Nanobody replacements against a Ferrimonas DUF3718 domain-containing protein

The nanobody covered a mixed surface on this Ferrimonas DUF3718 domain-containing protein, made up of strands from near both ends of the chain, neighbouring loops and part of a helix. All structures were computed, and every verdict on binding is a prediction drawn from a modelled interface, not a measurement.

Target sequence: MKTLLLASAVLMTTTVGATEFVAADNSRETKLCMAAATANTLQMNVAIDRSGYKLQSIARGIACNDEPINFFAARYNDDQRVVDRLNRHSRTKAKVNITDLARNENKTIIIGGSAVQ

Starting nanobody: QVQLVESGGGLVQAGGSLRLSCAASGRTGSITMMGWFRQAPGKEREFVAAISWRSGRTYYADSVKGRFTISRDNAKNTVYLQMNSLKPEDTAVYYCAALARDLGRSFGDFYSYWGQGTQVTVSS

This is the structural model for those sequences.
């Protein structure tokens, strides 16, 4: 197989470990999901502030690839403070699964955010 | 274990239209999103469009918004890319991609699957 692809349309591409994340659009929901996967606490604060959503609305109403944002953060984000903050405002708490973390591979993951009520 | 087969590429004049299809087979029940990337010679592959399988939400690169439409047929595990108002800059190999989830007992991680690509050439 030829080289793994990187798409650069309207773009926030970031890499965490060997995983590359590609934003599917420039919507605020997708930006929040990119931050949920890759941002440290300070960057996440900025992303939340710029989104125009309240934190509880984010934690309860944003999905990333059809998964609640706190579960998505727990899967990919190394900064537990990001995960803990989203969990505190979510209806259902997510835990970091060490088995899932050990599965980081060279791969490209498209991230699409959406508002879910 | 998902296989993707693209079709519908070809040569078209600027301003014309093409419709790409991507049929998925294999363990398709794990698909969460399908979409399209493209790669022009000497350039990096870029995201074009995607559709979420459950929600039906569509996503577009800014360069194609208003000209391209992605749609799906869940019964056939197929996505379509309707490409209108084509420009020479749209010339590329178009790759179908599927994001699938390993449905383990707690969380499955996401995996990407890729098609072989179909050439789209837009002449002046």
């Amino acid at each position: 197989m030829k080289t793994l692809l990187l798409a650069s349309a309207v773009l926030m591409t970031t890499t965490v470990g060997a995983t590359e994340f590609v934003a599917a659009d420039n919507s605020r929901e997708t930006k929040l999901c990119m931050a949920a996967a890759t941002a440290n606490t300070l960057q996440m604060n900025v992303a939340i502030d710029r989104s125009g959503y309240k934190l509880q609305s984010i934690a309860r109403g944003i999905a990333c690839n059809d998964e609640p944002i706190n579960f998505f953060a727990a899967r990919y984000n190394d900064d537990q403070r990001v995960v803990d903050r989203l969990n505190r405002h979510s209806r259902t708490k997510a835990k970091v699964n060490i088995t899932d973390l050990a599965r980081n591979e060279n791969k490209t993951i498209i991230i699409g955010g959406s508002a879910v009520q | 274990q998902v296989q993707l087969v693209e079709s519908g590429g070809g040569l078209v004049q600027a301003g014309g239209s093409l419709r790409l299809s991507c049929a998925a087979s294999g363990r398709t029940g794990s698909i969460t999103m399908m979409g399209w990337f493209r790669q022009a010679p000497g350039k990096e592959r870029e995201f074009v469009a995607a559709i979420s399988w459950r929600s039906g939400r569509t996503y577009y690169a800014d360069s194609v918004k208003g000209r391209f439409t992605i749609s799906r047929d869940n019964a056939k595990n197929t996505v379509y890319l309707q490409m209108n108002s084509l420009k020479p800059e749209d010339t590329a190999v178009y790759y179908c991609a599927a994001l699938a989830r390993d449905l383990g007992r707690s969380f499955g991680d996401f995996y990407s699957y890729w098609g072989q690509g179909t050439q789209v050439t837009v002449s002046s």

Numbering is sequential along each chain and follows no antibody scheme. At the start, the nanobody's Met33, Phe37 and Phe47 gathered around target Ile110, CDR2 lay against target Gly112 to Ser114, and CDR3 reached from target Arg75 and Tyr76 to the strand carrying Lys107. Each mutant was made from, and compared with, the best design so far, called the reference.

The S52Y/R57G mutant probably bound much less strongly, according to the prediction. Binder Ser52 had only grazed target Asp66, while Arg57 had hydrogen bonded to the backbone of target Gly113 and rested against Ser114. The mutant could not be placed reliably, so added bulk at one position and a lost side chain at the other both remained possible causes.

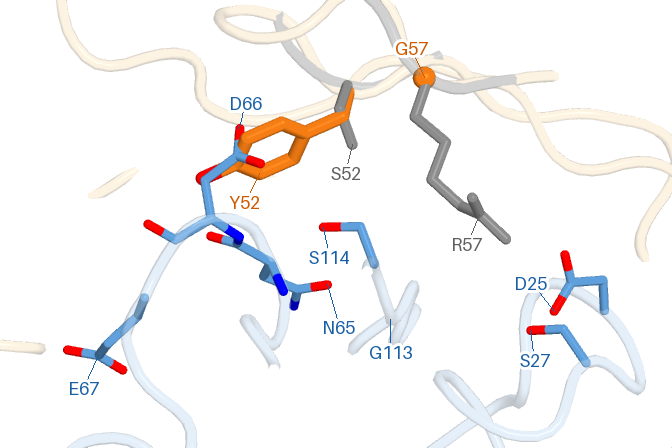
S52Y and R57G near target Asp66, Gly113 and Ser114, with old side chains gray, new ones orange and target residues blue. Dashes in these pictures mark polar contacts in a single prediction; the description keeps to bonds found in a majority of the models.

The F110R/Y111G mutant was dropped, being predicted to bind far worse. Binder Phe110 had lain against target Asn65, Phe72 and Arg75, with a backbone hydrogen bond to Lys107, and Tyr111 had brushed target Glu105. No dependable complex emerged. Replacing adjacent aromatics with a positive charge and a flexible glycine may have unsettled CDR3.

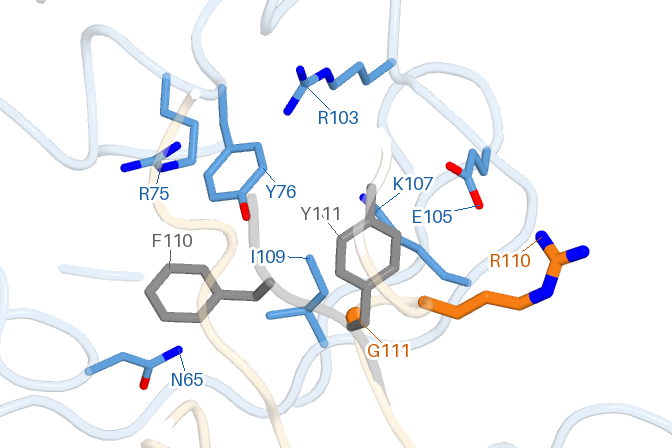
F110R and Y111G near target Asn65, Arg75, Glu105 and Lys107.

The R57N/F107W mutant was predicted to lose much of its affinity. Asparagine may have been too short to reach target Gly113 as binder Arg57 had, and tryptophan enlarged the ring that had met target Phe71 and Arg75. The modelled arrangement was too uncertain to confirm either as a problem.

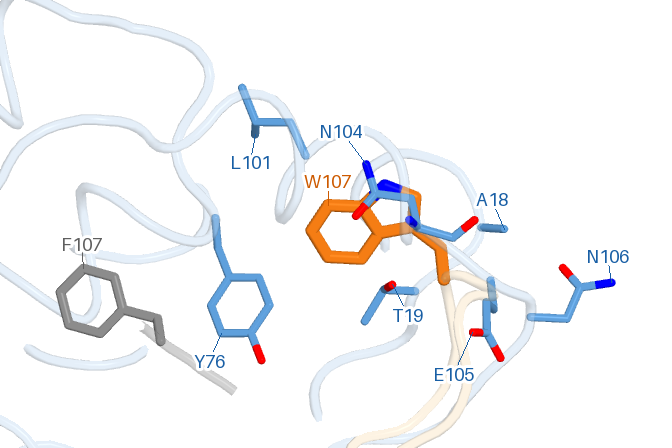
F107W with target Tyr76, Leu101 and Asn104.

The D102N/D109N mutant probably bound much more weakly, as modelled. Binder Asp102 had no lasting partner, whereas Asp109 had hydrogen bonded to target Tyr76 and formed a salt bridge with Lys107. Asparagine cannot supply that charge, but both aspartates were neutralized together and the new contacts were unresolved.

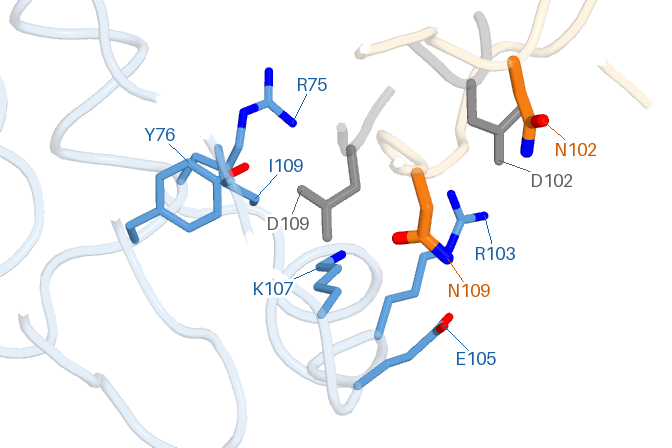
D102N and D109N with target Tyr76 and Lys107.

The F107S/D109G mutant was discarded, with far worse predicted binding. It removed both the ring lying against target Phe71 and Arg75 and the carboxylate paired with target Lys107. Two small residues may also have loosened the loop, for which no trustworthy placement was found.

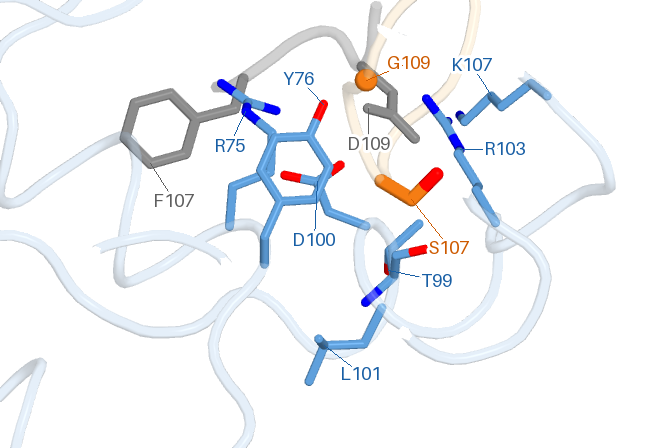
F107S and D109G near target Arg75, Tyr76 and Lys107.

The R101Y/F107Y mutant was expected to lose a great deal of affinity. Binder Arg101 had formed a salt bridge with target Glu67, although it also sat near the like charge of target Arg75. Tyrosine removed that charge, and F107Y added a hydroxyl to a packed ring. The uncertain model did not separate their effects.

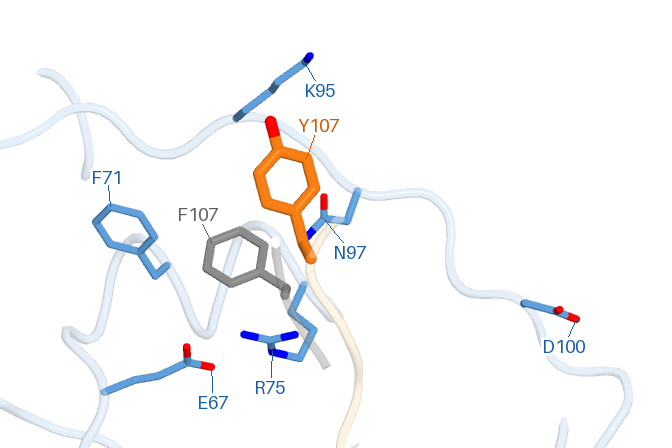
F107Y near target Glu67, Phe71 and Arg75.

The S55R/Y59H mutant was computed to bind much less strongly. Binder Ser55 had scarcely reached target Asp66, but Tyr59 had covered target Ala24, Asp25 and Gly112 and hydrogen bonded to the Gly113 backbone. The smaller histidine plausibly could not do both jobs, though no reliable structure showed this and Arg55 may have contributed.

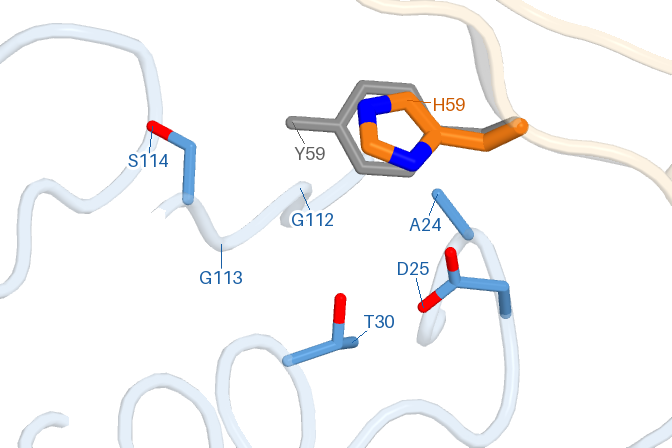
Y59H near target Ala24, Asp25, Gly112 and Gly113.

The S55L/D109G mutant was set aside, predicted to bind worse. It put a hydrophobic side chain near target Asp66 and removed binder Asp109's links to target Tyr76 and Lys107. How the mutant sat on the target remained unclear.

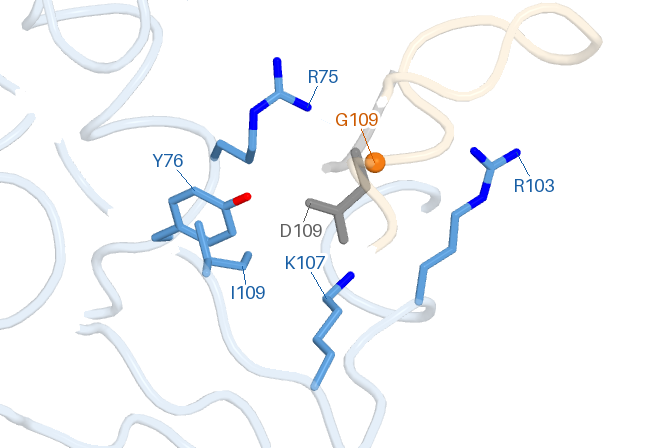
D109G near target Tyr76 and Lys107.

The S106P/F107P mutant was predicted to gain a great deal of affinity and became the reference. Binder position 106 had no persistent contact before or after. At 107, ring packing against target Phe71 and Arg75 gave way to a backbone hydrogen bond with Arg75. That exchange alone hardly explained so large a gain. Proline restricts the backbone, so the pair may have held CDR3 in a suitable shape.

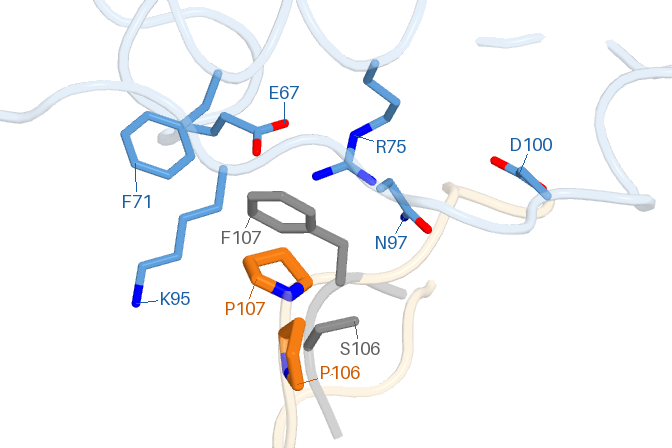
S106P and F107P near target Phe71 and Arg75.

The P107S/D109G mutant probably bound much less strongly than this new reference, by the prediction. Binder Pro107 had bonded through its backbone to target Arg75, and Asp109 had engaged target Tyr76 and Lys107. No convincing complex was obtained, perhaps because both replacements made the loop more flexible.

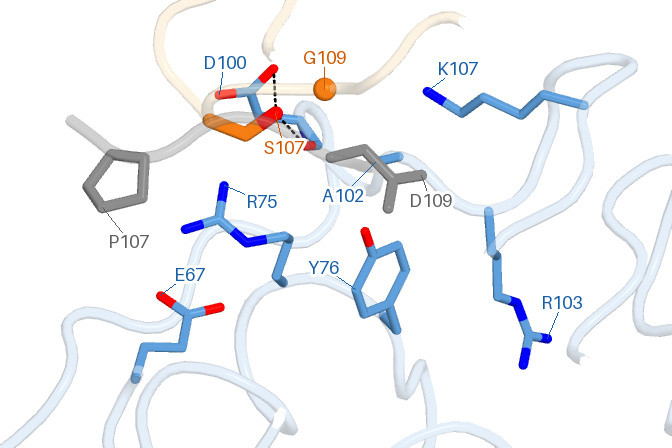
P107S and D109G near target Arg75, Tyr76 and Lys107.

The D109G/S112P mutant was dropped, with far worse computed binding. Besides removing the aspartate, it replaced binder Ser112, which had hydrogen bonded to the backbone of target Thr108. Proline has neither a hydroxyl nor an amide hydrogen to donate, which may have mattered, but the mutant's contacts could not be established.

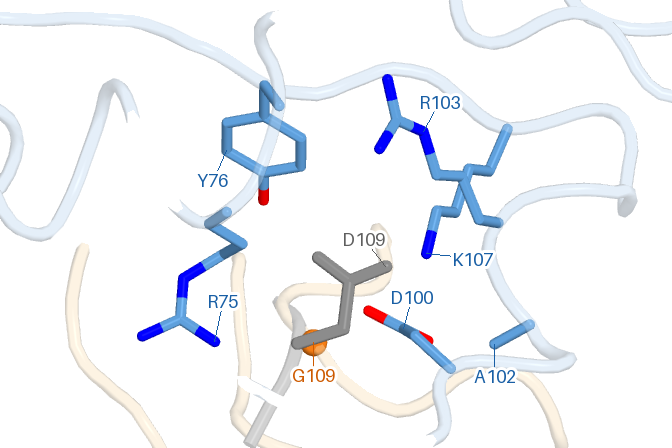
D109G with target Arg75, Tyr76 and Lys107.

The S52K/G108L mutant was predicted to suffer a large loss of affinity. In the reference, binder Ser52 hydrogen bonded to target Asp66, and the Gly108 backbone to target Arg75. Although lysine complements aspartate in charge, either larger side chain may have fitted poorly. The modelling gave no firm placement.

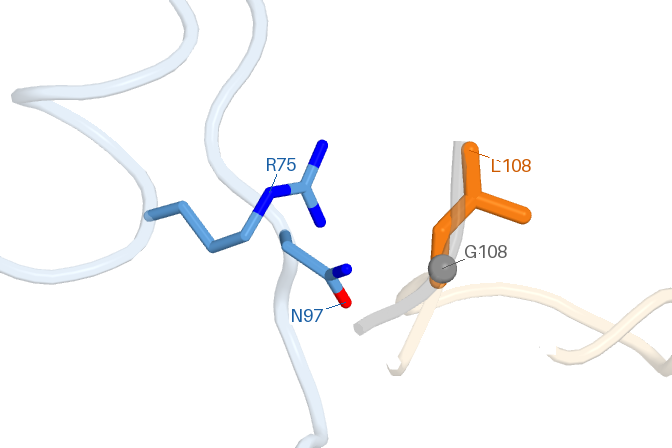
G108L near target Arg75 and Asn97.

The L99Q/D109G mutant probably bound more strongly, as modelled, and both replacements were carried forward. Binder Gln99 kept leucine's packing against target Ile109 and added a hydrogen bond to the Ile110 backbone. Gly109 gave up target Tyr76 and Lys107 and merely skimmed Ala102. The nanobody also shifted: its Met33 met target Asn65, its Ala50 met Ile110, and its Ser55 backbone bonded to Asp66. In exchange, it lost Arg57's bond to target Gly113, Arg101's salt bridge to target Glu67 and Phe110's packing against target Asn65. Since every earlier mutant containing D109G had fared worse, glutamine was a plausible source of the gain, but it was never tested alone.

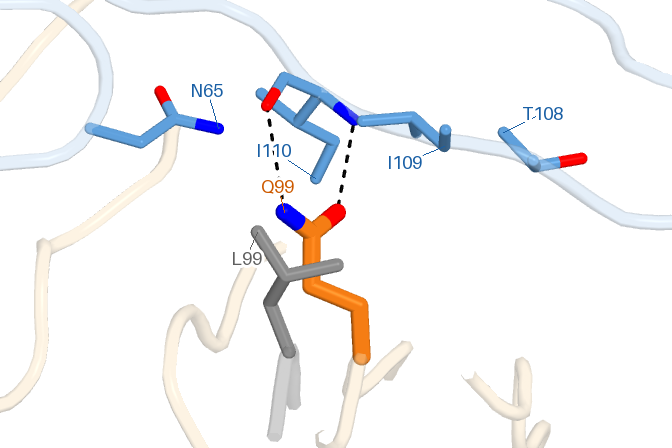
L99Q near target Asn65, Ile109 and Ile110.

The P106H/P107D mutant brought no real gain or loss in predicted binding, and the reference stood. By then neither proline contacted the target steadily. Binder His106 also stayed free, Asp107 only brushed target Ala102, and Phe110 lost its packing against target Ile109. The prolines thus seemed dispensable in the shifted arrangement.

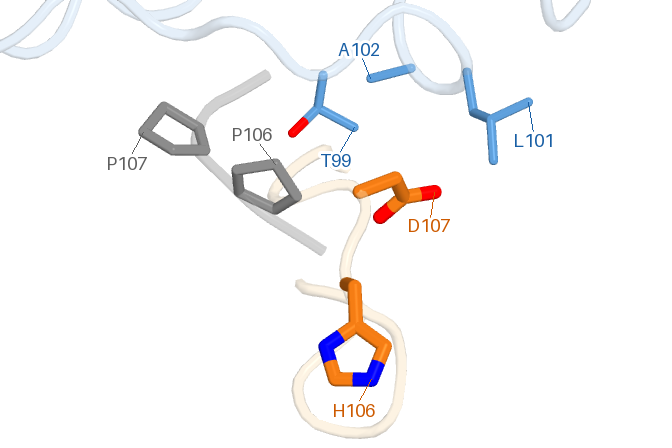
P106H and P107D near target Thr99, Leu101 and Ala102.

The F110D mutant was predicted to gain affinity and became the reference. Binder Phe110 had rested against target Tyr76, Lys107 and Ile109, whereas Asp110 made backbone hydrogen bonds to Tyr76 and Lys107. Further hydrogen bonds appeared from binder Arg45 to target Thr108, and from the binder's Arg54 and Gly108 backbones to target Asp66 and Arg75, respectively. A smaller, acidic residue may have let the loop settle against this basic patch, although it formed no salt bridge.

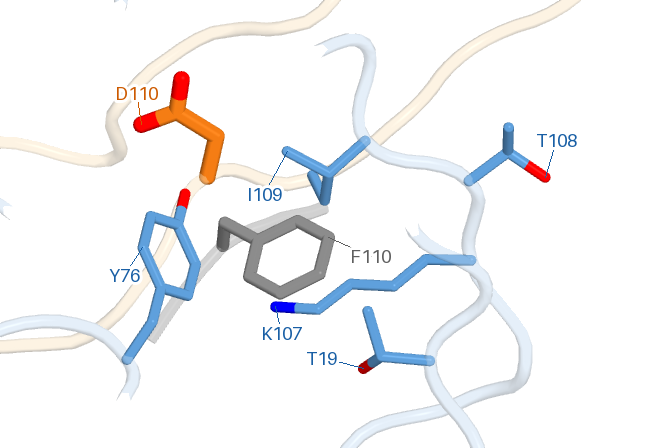
F110D near target Tyr76, Lys107 and Ile109.

The R105S mutant probably bound about as strongly, by the computation, and was not retained. Neither arginine nor serine at this binder position held a steady contact, consistent with the lack of effect.

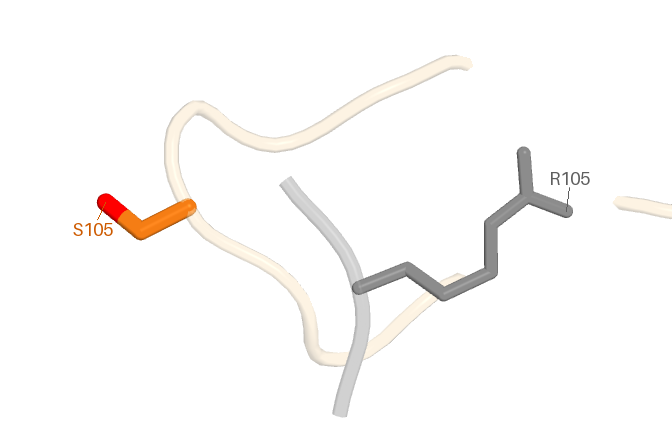
R105S, with no target residue close enough to be drawn.

The R101Y mutant was a predicted tie and left the reference unchanged. Binder Arg101, already parted from target Glu67, still sat near target Arg75. Tyrosine removed that pairing of like charges but found no partner, suggesting that any repulsion had cost little.

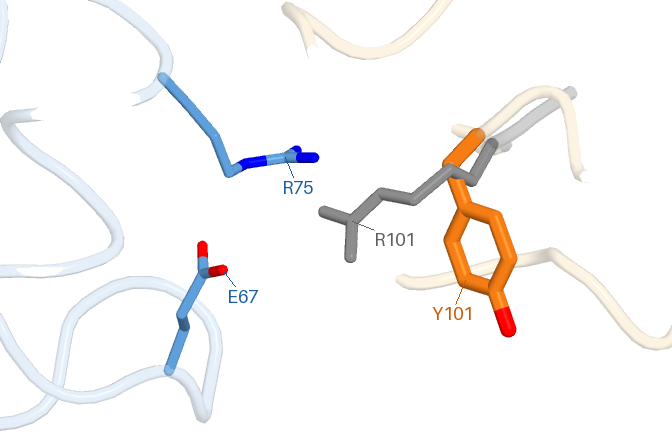
R101Y near target Glu67 and Arg75.

The G108D mutant was expected to keep roughly the reference's affinity and was not adopted. Binder Asp108 preserved the backbone hydrogen bond to target Arg75 and added a salt bridge to it. The cost of desolvating the charges or giving up glycine's backbone freedom may have offset the attraction.

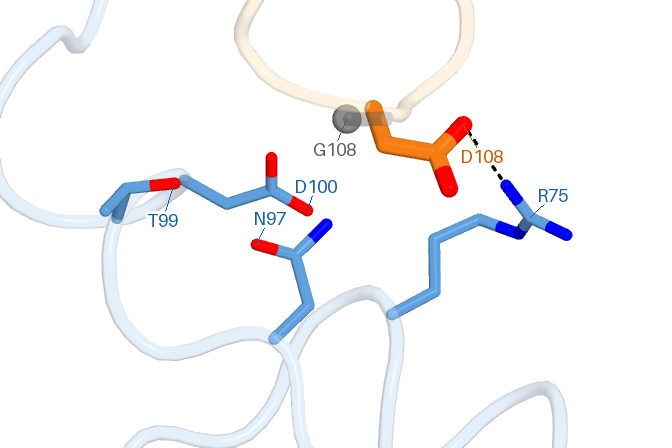
G108D near target Arg75, Asn97 and Asp100.

The best design overall carried L99Q, S106P, F107P, D109G and F110D. It was predicted to bind far better than the starting nanobody, and its interface was modelled with confidence.

Final nanobody: QVQLVESGGGLVQAGGSLRLSCAASGRTGSITMMGWFRQAPGKEREFVAAISWRSGRTYYADSVKGRFTISRDNAKNTVYLQMNSLKPEDTAVYYCAAQARDLGRPPGGDYSYWGQGTQVTVSS

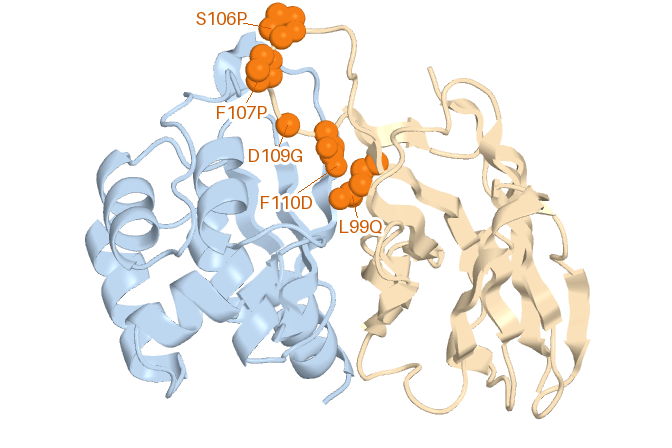
The final complex, with the target pale blue, the binder pale orange and side chains that differ from the start as orange spheres.

The predictions favored a binder that combined hydrophobic packing with many backbone hydrogen bonds. Binder Met33, Phe37, Phe47 and Ala50, none of them varied, supplied nonpolar cover for target Val22, Ala24 and Ile110. In CDR2, the small hydroxyl-bearing Ser52 and Ser55 engaged target Asp66, aromatic Tyr59 bonded to the backbone of target Gly112 and Gly113, and Arg57 lay against target Ser114. In CDR3, the favored combination was a glutamine at 99 able both to pack and to hydrogen bond, glycine at 109, aspartate rather than phenylalanine at 110, and serine at 112 facing target Thr108. Prolines at binder positions 106 and 107 helped greatly as a pair, though they later proved replaceable.

The predictions argued against bulky residues at binder positions 52 and 55, shorter ones at 57 and 59, arginine at 110 with glycine at 111, and proline at 112, with the caution that all of these came in double replacements. Removing the positive charge at binder 101 or 105, or adding a salt bridge to target Arg75, offered no predicted benefit on its own.